Scientist: An arginine on a target helix meets charged and nonpolar binder side chains alike at this site. The target is a Mycolicibacterium protein containing a tetracyclin repressor-like C-terminal group 31 domain.

Target sequence: MRYDAEAFTEAFKDAPNSTGTAIARTLAGQILAIREEPQRSRTRARLELTMSARRDTGIASEFQQMADSYRALAERLVVAIQTGNGAPVDRALCDEQTSVLLAYLGGLVFGFANDSPDSMSRDDIARQIRAVILGVAAERGPGHTPSSDSSGVRAK

Starting 64-residue minibinder: MVEILAKQAKKEIKNKDNLFDALALIYMIYYEGPESREIAKELLRYFSEVYPNFSPERLLKLFE

The predicted pose of the binder on its target:
């Protein structure tokens, strides 16, 4: 009956040997589980409490500590996708990718907990997780990427 | 079943693993029905014994 960070951590236990695709598919399955009870009701409760806690500085501080641990896990997925099997990490890109990924995952979590079920499959979600991460890289630095399909400088 | 959720909530409170997850279970119990509301209030009191910075009344206001 339990869901928690342990399942998310399980997705990363062999990160050096796991592809970013495999990790993303495991995370996608955990997100899909939110459509089912008891995860749906528990996720709704967490969302309600997060909003209510904004008025209580002490409680908000405790929730921030948990949010920090989730960010650390999301960063590991980003690194796995960015680098493959041990390539060097671009830290600034990683930070941006992680922030965008967390915003995207928050939207998915909210949608599956509160809205009518849609037809999104596990593979759809896994592909979208990868697309969000890779898309940030593609938009951010044509000059940083050794791709010949773009050479412009971005002013944003 | 409320009894299963309450047992799990006590376990998570005792373990101090995740404040947020335990409160979410108590929230679920609180809204299962009128009869489970007192069970949720008892769990908030227990929560406050383990996490003394949070009074049961303060926590109950979060459920509003």
């Amino acid at each position: 009956m339990r869901y928690d960070a342990e399942a998310f951590t399980e997705a990363f236990k062999d990160a050096p040997n796991s592809t970013g695709t495999a990790i993303a598919r495991t995370l996608a399955g955990q997100i899909l589980a939110i459509r089912e009870e008891p995860q749906r009701s528990r996720t709704r409760a967490r969302l309600e409490l997060t909003m209510s806690a904004r008025r209580d500085t002490g409680i908000a501080s405790e929730f921030q500590q948990m949010a920090d641990s989730y960010r650390a896990l999301a960063e590991r997925l980003v690194v796995a996708i960015q680098t493959g099997n041990g390539a060097p990490v671009d830290r600034a890109l990683c930070d941006e990718q992680t922030s965008v990924l967390l915003a995207y995952l928050g939207g998915l979590v909210f949608g599956f907990a509160n809205d009518s079920p849609d037809s999104m499959s596990r593979d759809d979600i896994a592909r979208q997780i990868r697309a969000v991460i890779l898309g940030v890289a593609a938009e951010r630095g044509p000059g940083h990427t050794p791709s010949s399909d773009s050479s412009g400088v971005r002013a944003k | 079943m409320v009894e299963i959720l309450a047992k799990q909530a006590k376990k998570e409170i005792k373990n101090k693993d995740n404040l947020f997850d335990a409160l979410a279970l108590i929230y679920m119990i609180y809204y299962e029905g009128p009869e489970s509301r007192e069970i949720a209030k008892e769990l908030l009191r227990y929560f406050s014994e383990v996490y003394p910075n949070f009074s049961p009344e303060r926590l109950l206001k979060l459920f509003e």

Colleague: That is the target's Arg42, which pairs with the binder's Glu12 and lies against its helix 2. All the structures and outcomes we discuss are computed, and none is confirmed by experiment.

Scientist: What does A24V, in binder helix 2, do?

Colleague: Predicted affinity increases, making this the current lead. Alanine touches the target's Ala45 and Arg46, and valine also reaches Arg42. Its extra methyl groups probably fill spare room, outweighing the lost salt bridge from binder Glu12.

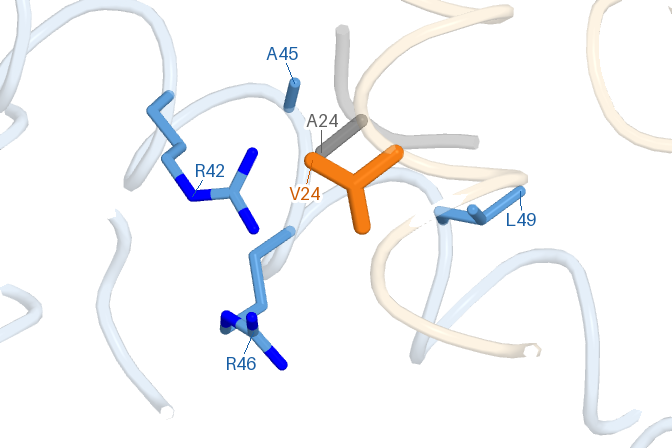
A24V beside target Arg42, Ala45 and Arg46, with the old side chain gray, the new one orange and target residues blue. Only one of the repeated predictions is pictured each time, with dashes for its possible hydrogen bonds; some don't hold up in repeat predictions, and the text doesn't count them.

Scientist: And F20A in helix 2, with S54 replacing a loop phenylalanine through F54S?

Colleague: Predicted affinity increases, and both are kept. The pose shifts: Ala20 gives up the ring's contacts with target Arg46 and Leu49, keeps Phe63 and Met66, and adds Glu62. Ser54 trades packing against target Ile59 and Glu62 for a hydrogen bond to Asp56. Less bulk may let the binder settle differently, though neither mutation can be credited alone.

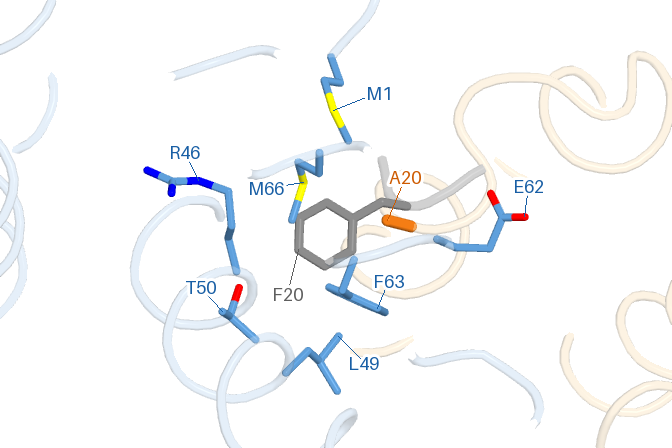
F20A among target Arg46, Leu49, Glu62, Phe63 and Met66.

Scientist: What about M28I in helix 2 and N53E in a loop?

Colleague: The pair decreases predicted affinity, so the current lead stands. Ile28 touches target Ser41 and Arg42 as methionine does, but Glu53 loses asparagine's contact with target Gly58. The new negative charge may be unwelcome near target Asp56.

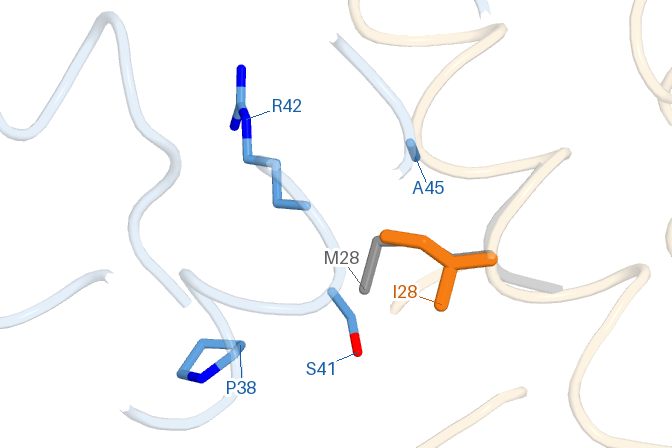
M28I beside target Pro38, Ser41, Arg42 and Ala45.

Scientist: How do F47H in helix 3 and F63L in helix 4 fare?

Colleague: Predicted affinity decreases sharply, and both are dropped. The binder's Phe63 rests against target Leu49, and its Phe47 grazes target Ile59; neither replacement holds a contact. Hydrogen bonds to target Ser52 and Asp56 also vanish, suggesting that one or both rings support this part of the binder.

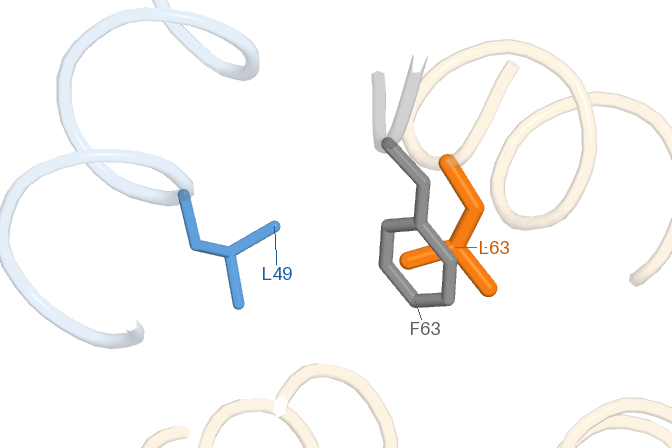
F63L beside target Leu49.

Scientist: What comes of A20F with K61Q in helix 4?

Colleague: A large decrease in predicted affinity rules them out. Phe20 gains target Leu49 and Ala53 but leaves Glu62, while binder Leu23, Asn53 and Ser54 lose contacts. Gln61 loses only a faint touch on target Arg55. The ring may disturb the surrounding fit, although this step doesn't isolate it.

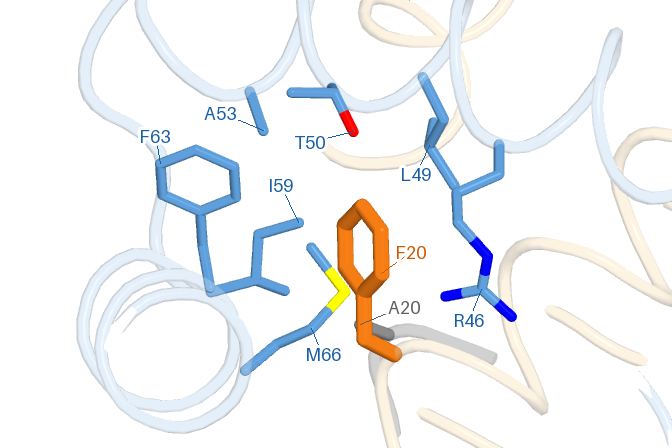
A20F among target Leu49, Ala53, Phe63 and Met66.

Scientist: And N18S, in the loop before helix 2, with L62A in helix 4?

Colleague: Predicted affinity decreases steeply, so neither stays. Ser18 still touches target Arg2 but lacks asparagine's hydrogen bond to its backbone. Ala62 keeps a backbone hydrogen bond to target Ser52 yet loses leucine's packing against Ser52, Ala53, Asp56 and Ile59. A methyl group seems too small to cover that patch.

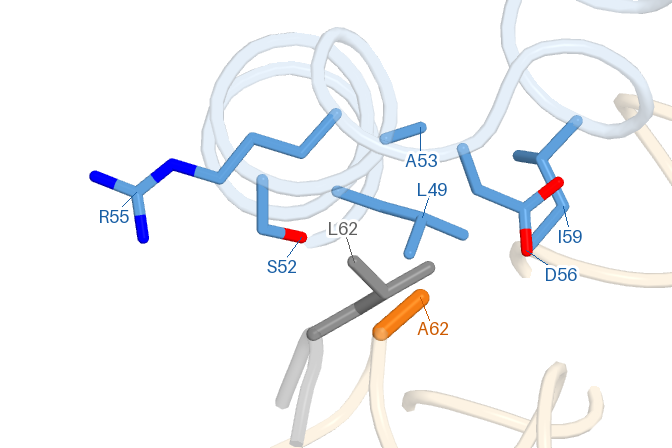
L62A facing target Ser52, Ala53, Asp56 and Ile59.

Scientist: What happens with the loop mutations K16R, N18K and S54F, plus L25T in helix 2?

Colleague: Predicted affinity increases, and all four enter the current lead. Arg16 forms a salt bridge with target Glu62, where lysine has no stable partner. Lys18 exchanges the bond to target Arg2 for a salt bridge with Glu6. Thr25 turns leucine's glancing contact with target Arg42 into a hydrogen bond, and Phe54 gives up target Asp56 to lie against Gly58 and Ile59. Matching the acidic residues plausibly helps, but the contributions can't be separated.

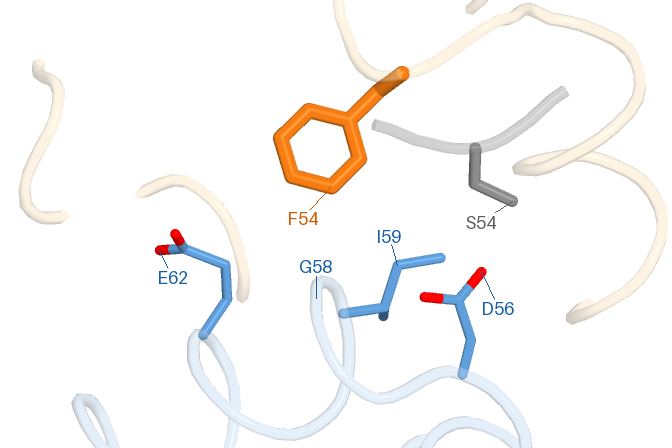
S54F near target Asp56, Gly58, Ile59 and Glu62.

Scientist: How about M1A at the amino terminus, with L19Q, L23Q and V24L in helix 2?

Colleague: Predicted affinity decreases greatly, and the set is discarded. No reliable pose emerges, so the new contacts are unknown. In the current lead, Met1 brushes target Pro38, Leu19 meets target Glu62, and Leu23 and Val24 share target Phe63. Polar glutamines may weaken that packing, or leucine may crowd position 24.

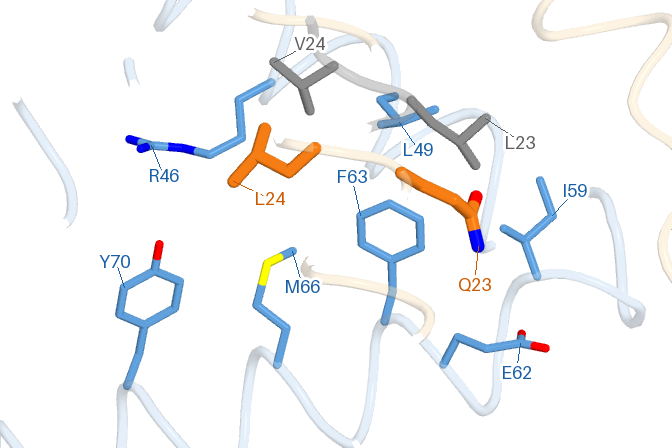
V24L and L23Q with target Arg46, Leu49, Phe63 and Met66.

Scientist: Take Q8W in helix 1, L23F in helix 2, and R58N and L62S in helix 4.

Colleague: These decrease predicted affinity markedly and aren't kept. Trp8 finds target Tyr3, and Phe23 adds target Leu49 and Ile59. However, Asn58 loses arginine's salt bridge to target Asp56, and Ser62 retains only the backbone bond to target Ser52. The losses on helix 4 may outweigh the added aromatic packing.

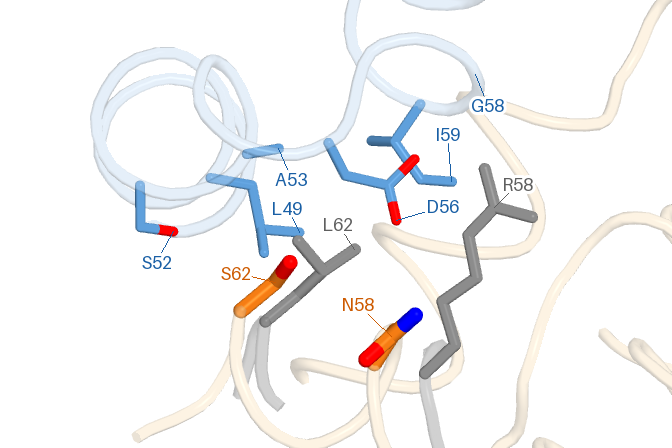
L62S and R58N opposite target Ser52, Asp56 and Ile59.

Scientist: What does L44V in helix 3 do?

Colleague: Predicted affinity is about unchanged, and the current lead keeps leucine. Neither side chain makes a lasting contact with the target, which fits that result.

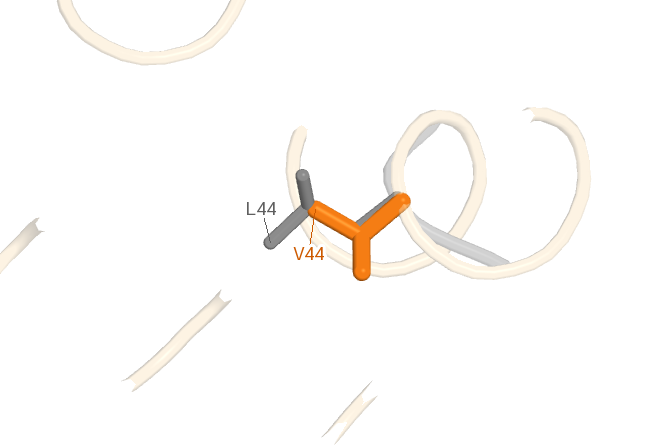
L44V, with no target residue near enough to draw.

Scientist: And R16E in the loop, with L19K, A20I and M28P in helix 2?

Colleague: There is a large decrease in predicted affinity, and none carries forward. The binder can't be placed with confidence, so any explanation is tentative. Glu16 would face its former partner, target Glu62, with a like charge, and positions 19 and 20 alter the packing there too. Proline could distort the helix where Met28 meets target Ser41 and Arg42.

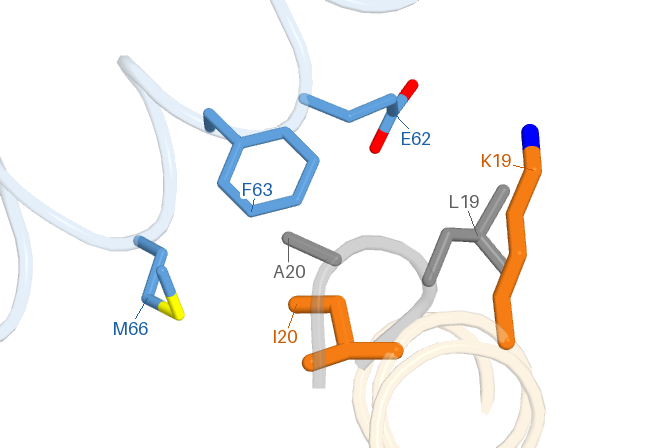
A20I and L19K laid onto the earlier pose, beside target Glu62, Phe63 and Met66.

Scientist: What about M28L and Y31K, both in helix 2?

Colleague: Predicted affinity holds roughly level, so the current lead remains. Leu28 keeps methionine's contacts and adds target Ala45. Lys31 forms a salt bridge with target Glu48, whereas tyrosine has no regular partner. The contacts don't explain why these additions bring no gain.

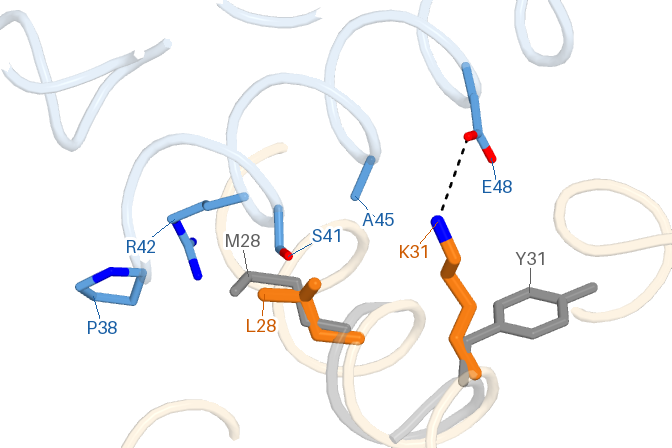
M28L and Y31K near target Ser41, Arg42, Ala45 and Glu48.

Scientist: In the same helix, how do T25L and M28F turn out?

Colleague: Predicted affinity decreases, and both are set aside. Phe28 touches the same residues as methionine, but Leu25 cannot make threonine's hydrogen bond to target Arg42. Binder Glu12, Asp21 and Val24 also lose interactions with that arginine, so the added bulk may displace it.

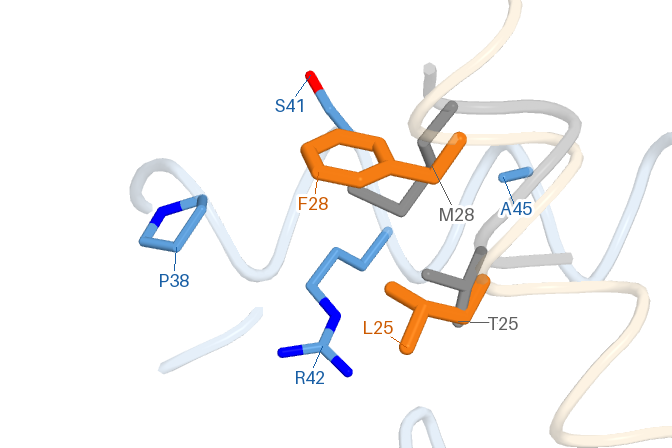
M28F and T25L beside target Ser41, Arg42 and Ala45.

Scientist: And A20P in helix 2 with R58M in helix 4?

Colleague: This step decreases predicted affinity and isn't adopted. Pro20 keeps alanine's partners, while Met58 still touches target Asp56 but cannot pair with its charge. Helix 2 also loses some packing against target Phe63 and a hydrogen bond to Glu48. Either the missing charge or a subtly altered helix could be responsible.

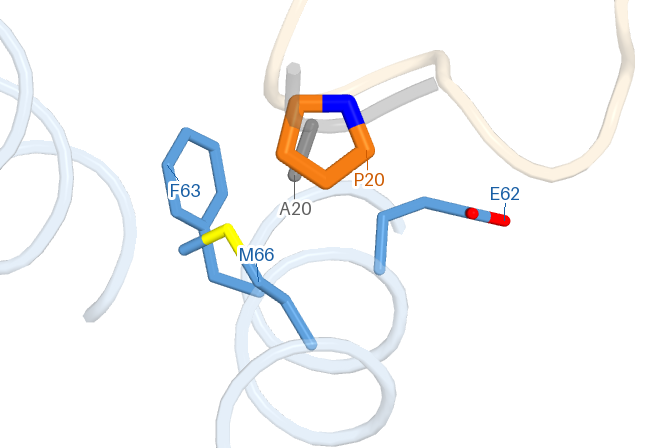
A20P against target Glu62, Phe63 and Met66.

Scientist: What does V24A do at this point?

Colleague: Predicted affinity decreases sharply, so valine stays. Here Val24 touches target Arg42, Ala45, Arg46, Leu49 and Phe63, while alanine reaches only Arg46. This single mutation agrees with the first step: valine appears to fill a hollow that alanine leaves partly empty.

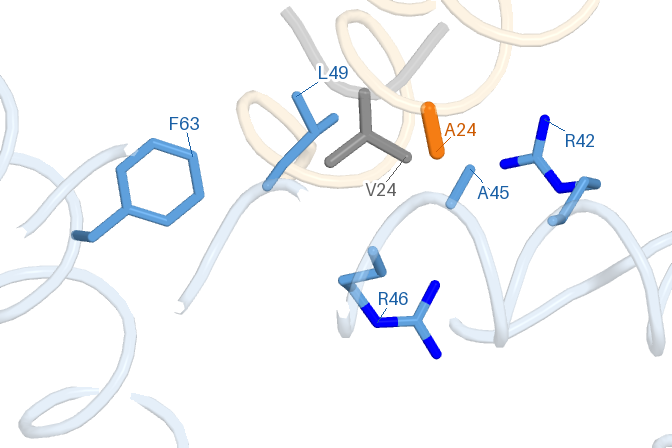
V24A among target Arg42, Ala45, Arg46, Leu49 and Phe63.

Scientist: How about R16K and D17T in the loop, with Y27I and M28Y in helix 2?

Colleague: Together they decrease predicted affinity steeply and are dropped. Lys16 loses the salt bridge to target Glu62, and Thr17 a faint contact with target Gln65. Ile27 lacks tyrosine's hydrogen bond to target Glu48, while Tyr28 leaves target Ser41 and reaches Tyr3. The binder moves, and its new contacts apparently fail to compensate.

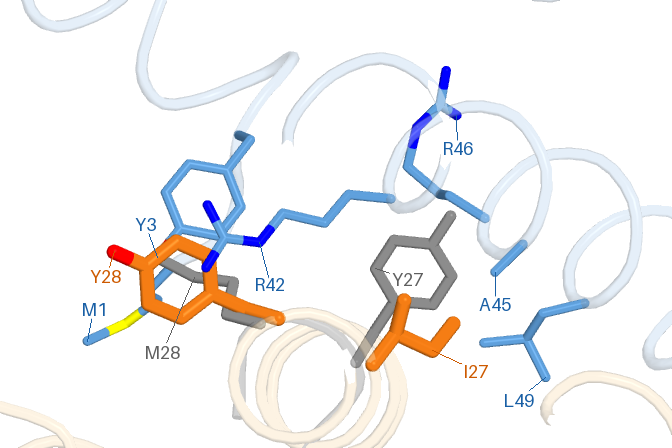
Y27I and M28Y, with the old binder laid onto the new pose, near target Tyr3, Arg42, Ala45 and Leu49.

Scientist: And Y27I by itself?

Colleague: Predicted affinity again decreases greatly, so tyrosine remains. Tyr27 lies across target Ala45, Glu48 and Leu49 and hydrogen-bonds to Glu48; isoleucine keeps only Leu49. The site probably suits a long ring with a polar tip, though this step can't separate those two features.

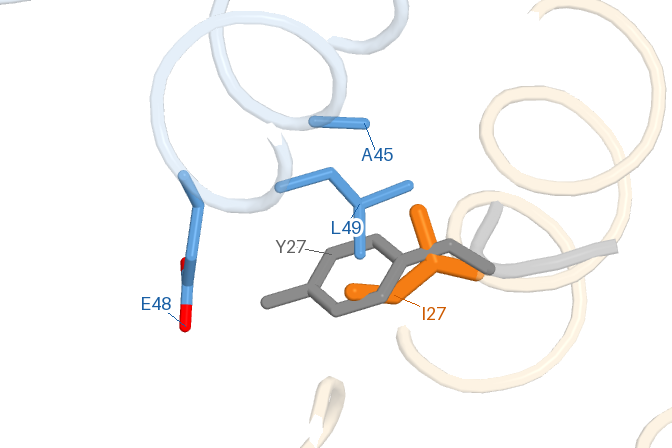
Y27I beside target Ala45, Glu48 and Leu49.

Scientist: Which design comes out best overall?

Colleague: The one from the seventh step, with predicted affinity far above the start. It carries K16R, N18K, F20A, A24V and L25T, with position 54 back to phenylalanine.

Final sequence: MVEILAKQAKKEIKNRDKLADALVTIYMIYYEGPESREIAKELLRYFSEVYPNFSPERLLKLFE

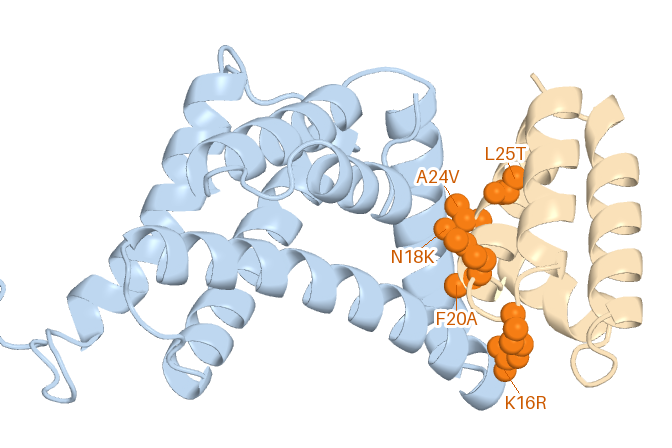
The final complex, with the target pale blue, the binder pale orange and side chains that differ from the start as orange spheres.

Scientist: So what does this target want from a binder?

Colleague: The predictions most clearly favor two residues on binder helix 2: a compact, branched valine at 24, and a tyrosine at 27 reaching target Glu48. The other preferences come from combined mutations and are less certain. They point to a small residue at 20, a hydrogen-bonding threonine at 25 for target Arg42, and nonpolar side chains at 23, 62 and 63 to cover the target's Phe63, Ile59 and Leu49. Around that core, they favor binder Arg16, Lys18 and Arg58 opposite target Glu62, Glu6 and Asp56.

They argue against shrinking binder positions 24, 27 or 62, removing those charge pairs, or putting proline in helix 2. Extra contacts alone don't guarantee an increase in predicted affinity.